Shaping a minibinder for a YgjP-like metallopeptidase

The target is a YgjP-like metallopeptidase domain-containing protein from the Terrabacteria group, possibly a single domain of it. Its site offers two strand edges, with helices and loops nearby. All the structures and binding outcomes here are computed predictions, with no experiment behind them.

Target sequence: MAARLRSGVLELLVPATMPHAEREHWAQVMSRRLQRRAERSRPSDERLLDRARKLNQRHFEGRLRWTSIGFADMERLWGSCTFTEGAIRIAHRAASLPDWVLDYLLMHELAHLVHSDHGADFHELENRYPLTERAKGYLLALDAMA

Starting binder, 79 residues: SDDDQDYTVRMLVLGATVRRAKRIVRRALRRYRRRRRLRRLLRALLRFLRRMSGDEYPGNAIFEVDPSGKVKVTNYLPR

Computed backbone of the complex, before any changes:
């Protein structure tokens, strides 16, 4: 159950606590979503890049480095950071969110350029954005109405 | 044959610690012991994980190892 080899790809699943069927579903969804959008770039990505640069200047002393930032189609995610490559993706549906909520999503992913986990050091970086907790609340409310 | 095939490894961590991830990789090393190229990738992944604390908590992440053994890690913010 924890490992599947198909067509030269070995998939390993490392779940916390959740039902078996749910684990398999999430593993499949996440694997498919990542591969579908990795190679596309769109003009609207300039908005993300501009906002990321401003957040970098304001909260990280301009020290963060990335290779790409852009929107991607994501069904069950708001964003992702491939920190080993410096690539950040934000769900395309987030383009319609208020700028201050979008900035939180960017702060979350920018912090992953420094810390790959969600420990205290990561949260210190994320919380440099003053509206982090309000944005989290907004996103929770939005999910509850869907 | 198995020895001539290129492999990719994709490890999906869903809210688990690095310690648990290492355990799964070690189990895969035993299960696929006869596939030399695959074992090389699994060792590269294990070496990468050993540089992390076992108590580290990546959240929702995918670790990918390409055929050359290069490790790429992506963290995800779920809805």
């Amino acid at each position: 159950m924890a490992a599947r080899l198909r067509s030269g790809v070995l998939e390993l699943l490392v779940p916390a606590t959740m039902p078996h069927a749910e684990r398999e579903h999430w593993a499949q969804v996440m694997s498919r979503r990542l591969q579908r959008r990795a190679e596309r770039s769109r003009p609207s990505d300039e908005r993300l890049l501009d906002r990321a640069r401003k957040l970098n200047q304001r909260h990280f002393e301009g020290r963060l480095r990335w290779t790409s930032i852009g929107f991607a189609d994501m069904e069950r995610l708001w964003g992702s950071c491939t920190f080993t490559e410096g690539a950040i993706r934000i769900a395309h549906r987030a383009a319609s969110l208020p700028d201050w909520v979008l900035d939180y999503l960017l702060m979350h992913e920018l912090a992953h350029l420094v810390h790959s986990d969600h420990g205290a050091d990561f949260h210190e970086l994320e919380n440099r954005y003053p509206l982090t907790e309000r944005a989290k609340g907004y996103l929770l409310a939005l999910d509850a109405m869907a | 044959s198995d020895d001539d095939q290129d492999y990719t490894v994709r490890m999906l961590v869903l809210g688990a610690t690095v310690r648990r991830a290492k355990r799964i990789v070690r189990r895969a090393l035993r299960r696929y012991r006869r596939r030399r190229r695959l074992r090389r990738l699994l060792r590269a992944l294990l070496r990468f994980l050993r540089r992390m604390s076992g108590d580290e908590y990546p959240g929702n992440a995918i670790f990918e190892v390409d055929p050359s053994g290069k490790v790429k890690v992506t963290n995800y913010l779920p809805r």

The binder's first strand pairs with the target from Gly8 to Ala16, and its third strand pairs with the target from Trp78 to Phe83. Each round mutates the running best, initially this starting design.

We begin with F48A, in the binder's second helix, where Phe48 rests against target Thr84. Is the variant at least as good as the running best? Yes, it is predicted to match it. Alanine makes no lasting target contact, which suggests the ring adds little. The starting design stays.

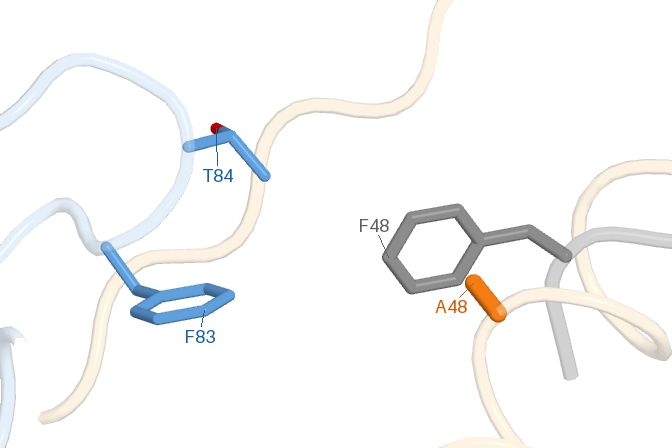
F48A beside target Phe83 and Thr84, with the old side chain gray, the new one orange and target residues blue. The close-ups each come from a single predicted structure, whose polar contacts are dashed; the text follows the consensus of the predictions, so the two can differ.

Binder Met11, in the first strand, lies against target Leu12 and Val14. What happens to binding with M11S? It is predicted to go down, and the variant cannot be placed reliably on the target. A small polar serine probably cannot cover those hydrophobic side chains as methionine does. Met11 stays.

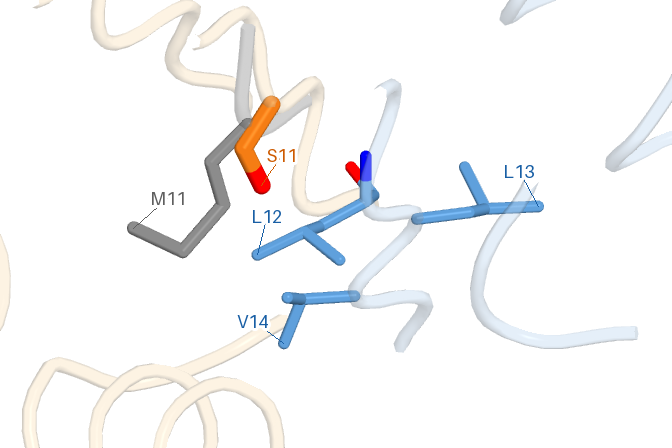
M11S, laid onto the earlier design's pose, with target Leu12, Leu13 and Val14.

Binder Pro78, in the third strand, only grazes target Arg76, Leu77 and Trp78. Does P78S improve or worsen binding? Neither; the prediction looks neutral. Serine brushes target Trp26, Arg76 and Leu77. Next door, binder Arg79 loses its backbone hydrogen bond to target Arg76 and its salt bridge to Asp143, but also escapes the like charge of Arg93, so the effects may cancel. We keep proline.

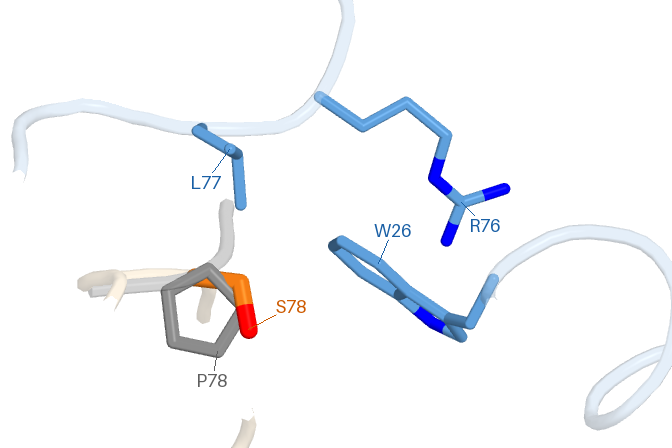
P78S with target Trp26, Arg76 and Leu77.

The next round combines T8W, I62M and N75M, one in each binder strand. Thr8 pairs its backbone with target Gly8 and Leu10, and Ile62 touches target Met30 and Leu34. Asn75 pairs with target Cys81, touches His112 and hydrogen bonds to the backbone of Ser116. Does binding survive intact? No, it is predicted to weaken, and no dependable pose emerges. Added bulk or the loss of asparagine's polar group could be responsible, but the mutations cannot be separated. None is kept.

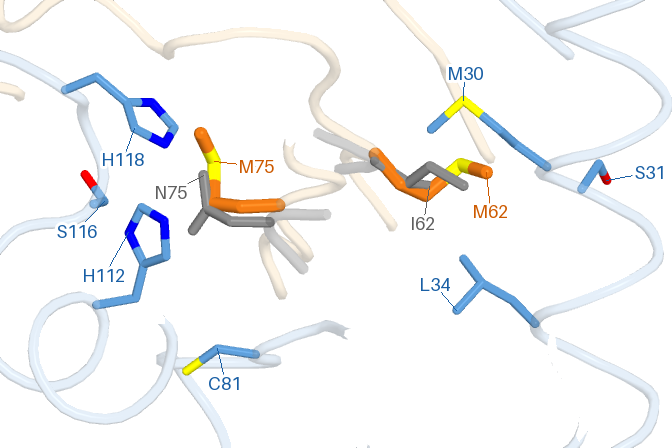
N75M and I62M, laid onto the earlier design's pose, with target Met30, Leu34, Cys81, His112 and Ser116.

In the binder's third strand, Lys72 leans on target Thr82 and Glu85. Does K72M favour binding or disfavour it? Neither, it seems from the prediction. Methionine still touches target Glu85, though no longer Thr82, so a positive charge here appears dispensable. The running best is unchanged.

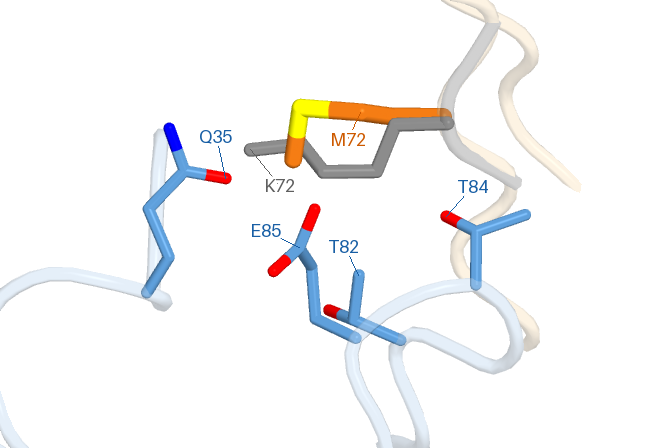
K72M with target Gln35, Thr82, Thr84 and Glu85.

R27M replaces an arginine in the binder's first helix that has no persistent contact with the target. Should we worry that it might wreck binding? No, it is predicted to leave binding alone. Methionine just reaches target Ala2 and Ala3, probably too lightly to matter. Arg27 stays.

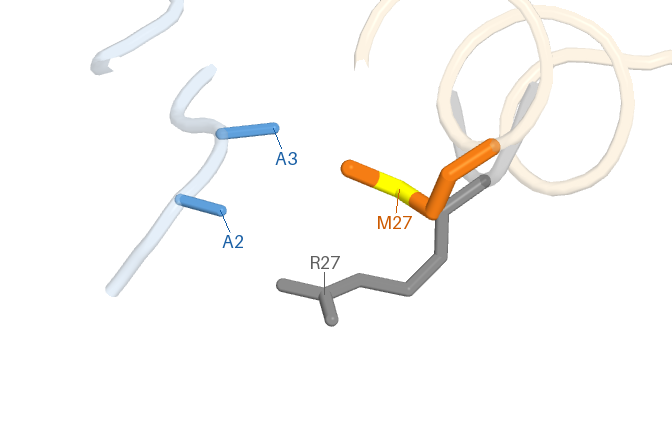
R27M with target Ala2 and Ala3.

Tyr32, in a binder loop, sits against target Leu5 and Leu10. Does Y32V clear the bar set by the running best? Yes, its predicted binding is about level. Valine has no regular target partner, and binder Arg31 loses its hydrogen bond to the backbone of target Ala3. These contacts seem expendable, but with nothing gained, tyrosine remains.

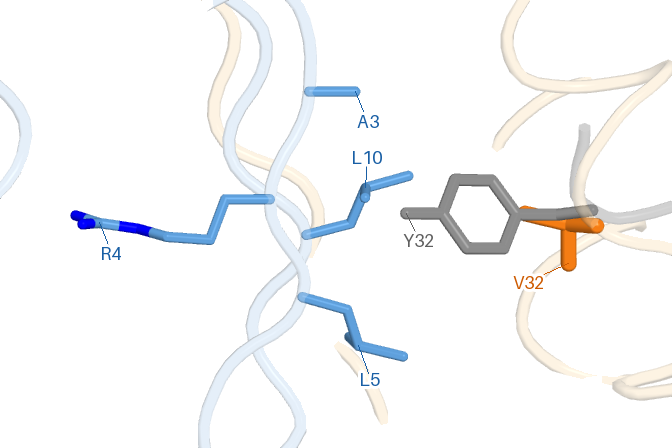
Y32V with target Ala3, Arg4, Leu5 and Leu10.

We return to binder Phe48, the helix residue resting on target Thr84. What happens to binding with F48M? It is predicted to go up. Methionine only skims target Phe83 and Thr84, so the contacts do not explain the gain. Since alanine is neutral, removing the ring is not enough; perhaps a long, flexible side chain fits this spot better. F48M joins the running best.

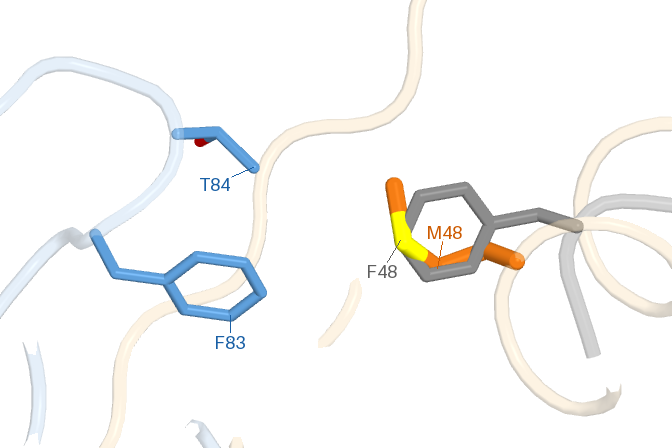
F48M with target Phe83 and Thr84.

Ser53, in a binder loop, makes a backbone hydrogen bond to target Asp117. Does S53D improve binding to the target or worsen it? Neither, by the prediction. Aspartate keeps no stable target contact, perhaps because the two acids repel, and binder Arg79 loses touch with target Leu77. Neither loss appears costly. We keep serine.

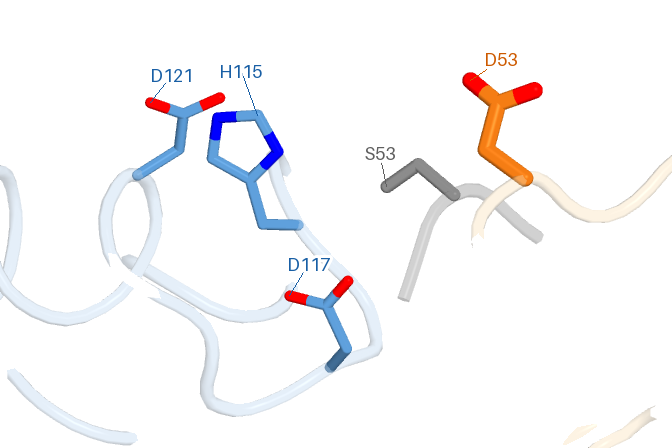
S53D with target His115, Asp117 and Asp121.

Binder Tyr76, in the third strand, nestles among target Met30, Leu77 and Ser80. Does binding survive Y76F intact? Yes, and it is predicted to improve greatly. Phenylalanine keeps those contacts and adds target Trp26, which binder Leu12 now touches too. Other contacts shift, with binder Leu14 losing its backbone bond to target Ala16. The likely reason for the gain is that this largely hydrophobic pocket suits a ring without a hydroxyl, a group that is costly to bury. Y76F is carried forward.

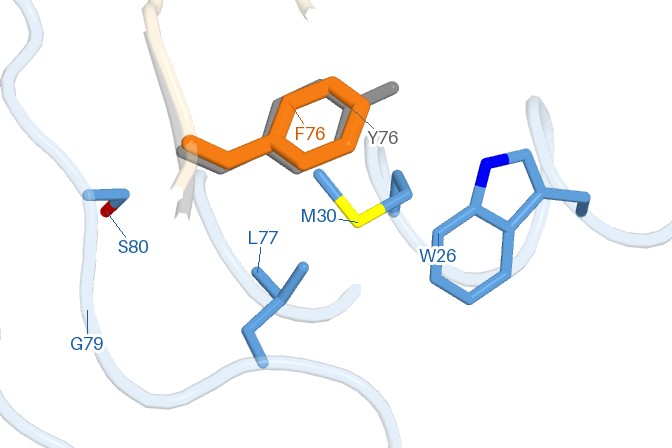
Y76F with target Trp26, Met30, Leu77, Gly79 and Ser80.

Now take Y7F, Y57R and R79K together, all in binder loops. Tyr7 touches target Leu5 and Gly8, and Tyr57 touches target His118 and Gly119. Arg79 lies against target Arg76, Leu77, Trp78 and Arg93 and forms a salt bridge with Asp143. Does the combination favour binding or disfavour it? The prediction disfavours it. Phe7 and Arg57 keep their predecessors' partners, while Lys79 loses target Leu77 and the salt bridge. That makes lysine's shorter reach a suspect, though this round cannot isolate it. All three are dropped.

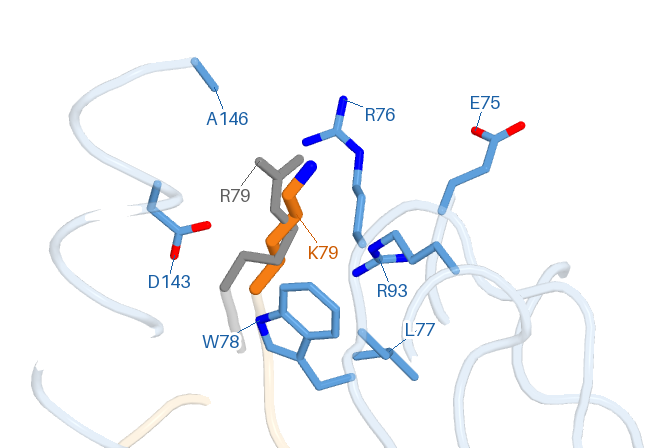
R79K with target Arg76, Leu77, Trp78, Arg93 and Asp143.

Another round brings L14N, R34G and G59L. In the binder, first-strand Leu14 touches target Met18 and Trp26, loop residue Arg34 has no regular target contact, and second-strand Gly59 grazes target His118. Should we fear for binding? No, these mutations are predicted to enhance it. Asn14 gives up leucine's packing and shows a backbone hydrogen bond with target Val14, Gly34 stays out of contact, and Leu59 settles against target Asp117. Binder Pro58 also gains a backbone bond with target His118. A better fit along that target loop may help, but no single mutation can claim the credit. All three enter the running best.

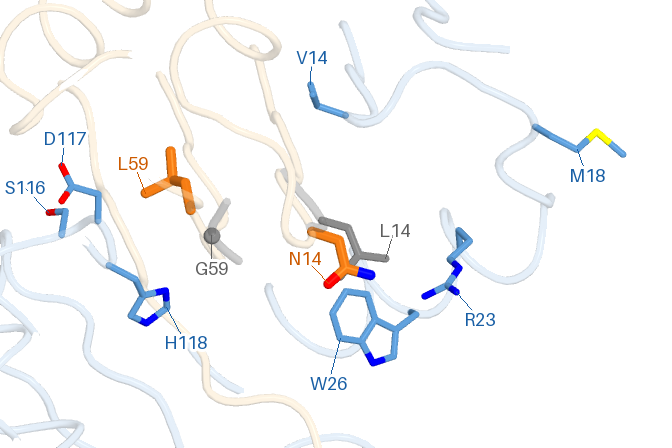
L14N and G59L with target Val14, Met18, Trp26, Asp117 and His118.

Binder Phe76 now sits among target Trp26, Met30 and Leu77. Does F76Q measure up to the running best? No, its predicted binding falls far short. Glutamine holds only target Leu77, and binder Ile62 loses target Met30 as well. Phenylalanine beats both tyrosine and glutamine, which points to a pocket that prefers a large, wholly nonpolar side chain. Phe76 stays.

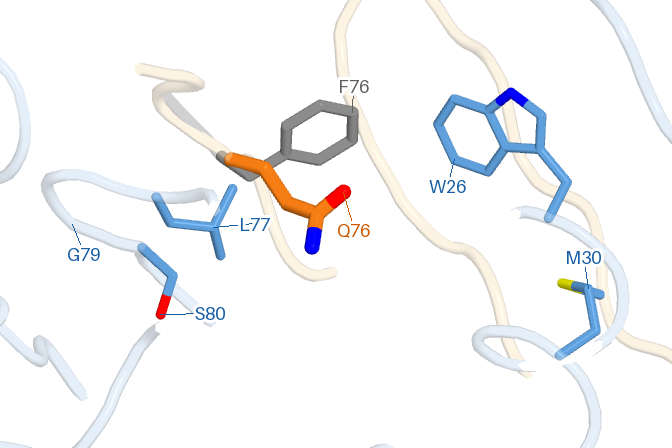
F76Q with target Trp26, Met30, Leu77, Gly79 and Ser80.

In the first strand, binder Leu12 pairs its backbone with target Leu12 and Val14, while its side chain meets target Leu13 and Trp26. What happens to binding with L12A? It is expected to go down. Alanine keeps the backbone bonds but loses the packing, suggesting that strand pairing needs hydrophobic support here. We keep leucine.

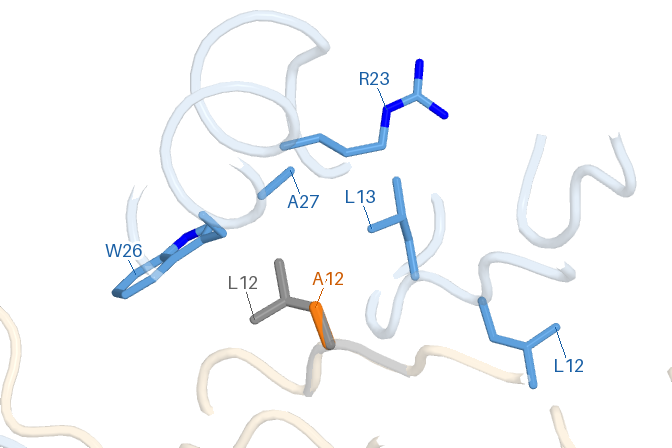
L12A with target Leu12, Leu13, Arg23, Trp26 and Ala27.

At the binder's end, Arg79 runs along target Arg76, Leu77 and Trp78 to reach Arg93 and Asp143. Does R79V improve or worsen binding? It worsens predicted binding. Valine keeps the nearer contacts and the backbone bond to target Arg76, but loses Arg93 and the Asp143 salt bridge. Arginine's reach probably matters, consistent with the lysine variant, although P78S loses the same bridge without evident cost. Arg79 stays.

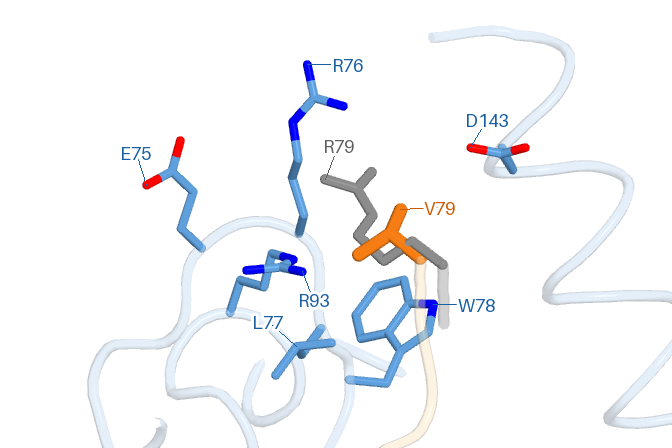
R79V with target Arg76, Leu77, Trp78, Arg93 and Asp143.

Binder Leu59, in the second strand, rests on target Asp117. Does binding come through L59F intact? No, it is predicted to weaken. Phenylalanine touches both target Asp117 and His118, but binder Pro58 trades its backbone pairing with His118 for a different hydrogen bond, and binder Asn60 loses contact with that histidine. The bulkier ring may unsettle its neighbours' fit. Leucine remains.

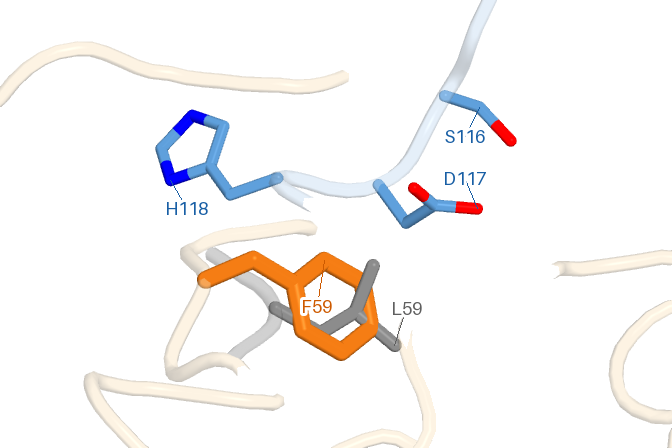
L59F with target Ser116, Asp117 and His118.

The best design overall carries L14N, R34G, F48M, G59L and Y76F. It is predicted to bind far better than the start, and its interface is modelled with confidence.

Its sequence: SDDDQDYTVRMLVNGATVRRAKRIVRRALRRYRGRRRLRRLLRALLRMLRRMSGDEYPLNAIFEVDPSGKVKVTNFLPR

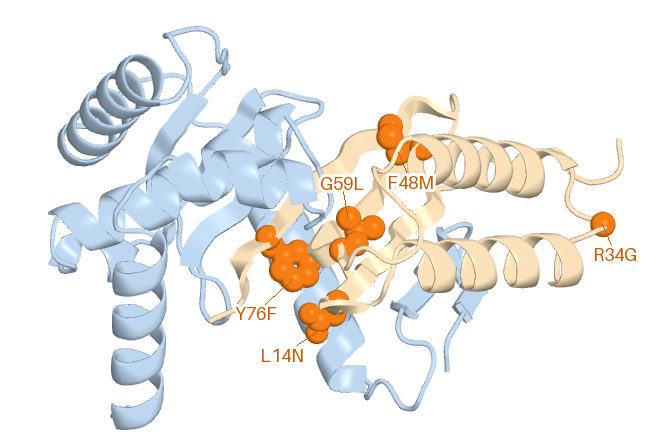
The whole final complex, with the target pale blue, the binder pale orange and the side chains that differ from the start as orange spheres.

So what does this target want? The predictions favour a binder that pairs with both strand edges and supports that pairing with hydrophobic side chains. On the first strand, that means Met11 over target Leu12 and Val14, and binder Leu12 against target Leu13 and Trp26. On the third, it means above all Phe76 among target Trp26, Met30 and Leu77, followed by a long Arg79 reaching towards target Asp143. They also favour methionine at binder position 48, and leucine over phenylalanine at 59, with Asn14 and Gly34 supported only in combination with Leu59.

Binder positions 27, 32, 53, 72 and 78 tolerate the substitutions tried. The predictions advise against shrinking binder residues 11, 12 or 79, placing a polar group at 76, or crowding the target's Asp117 and His118 loop with a ring at 59.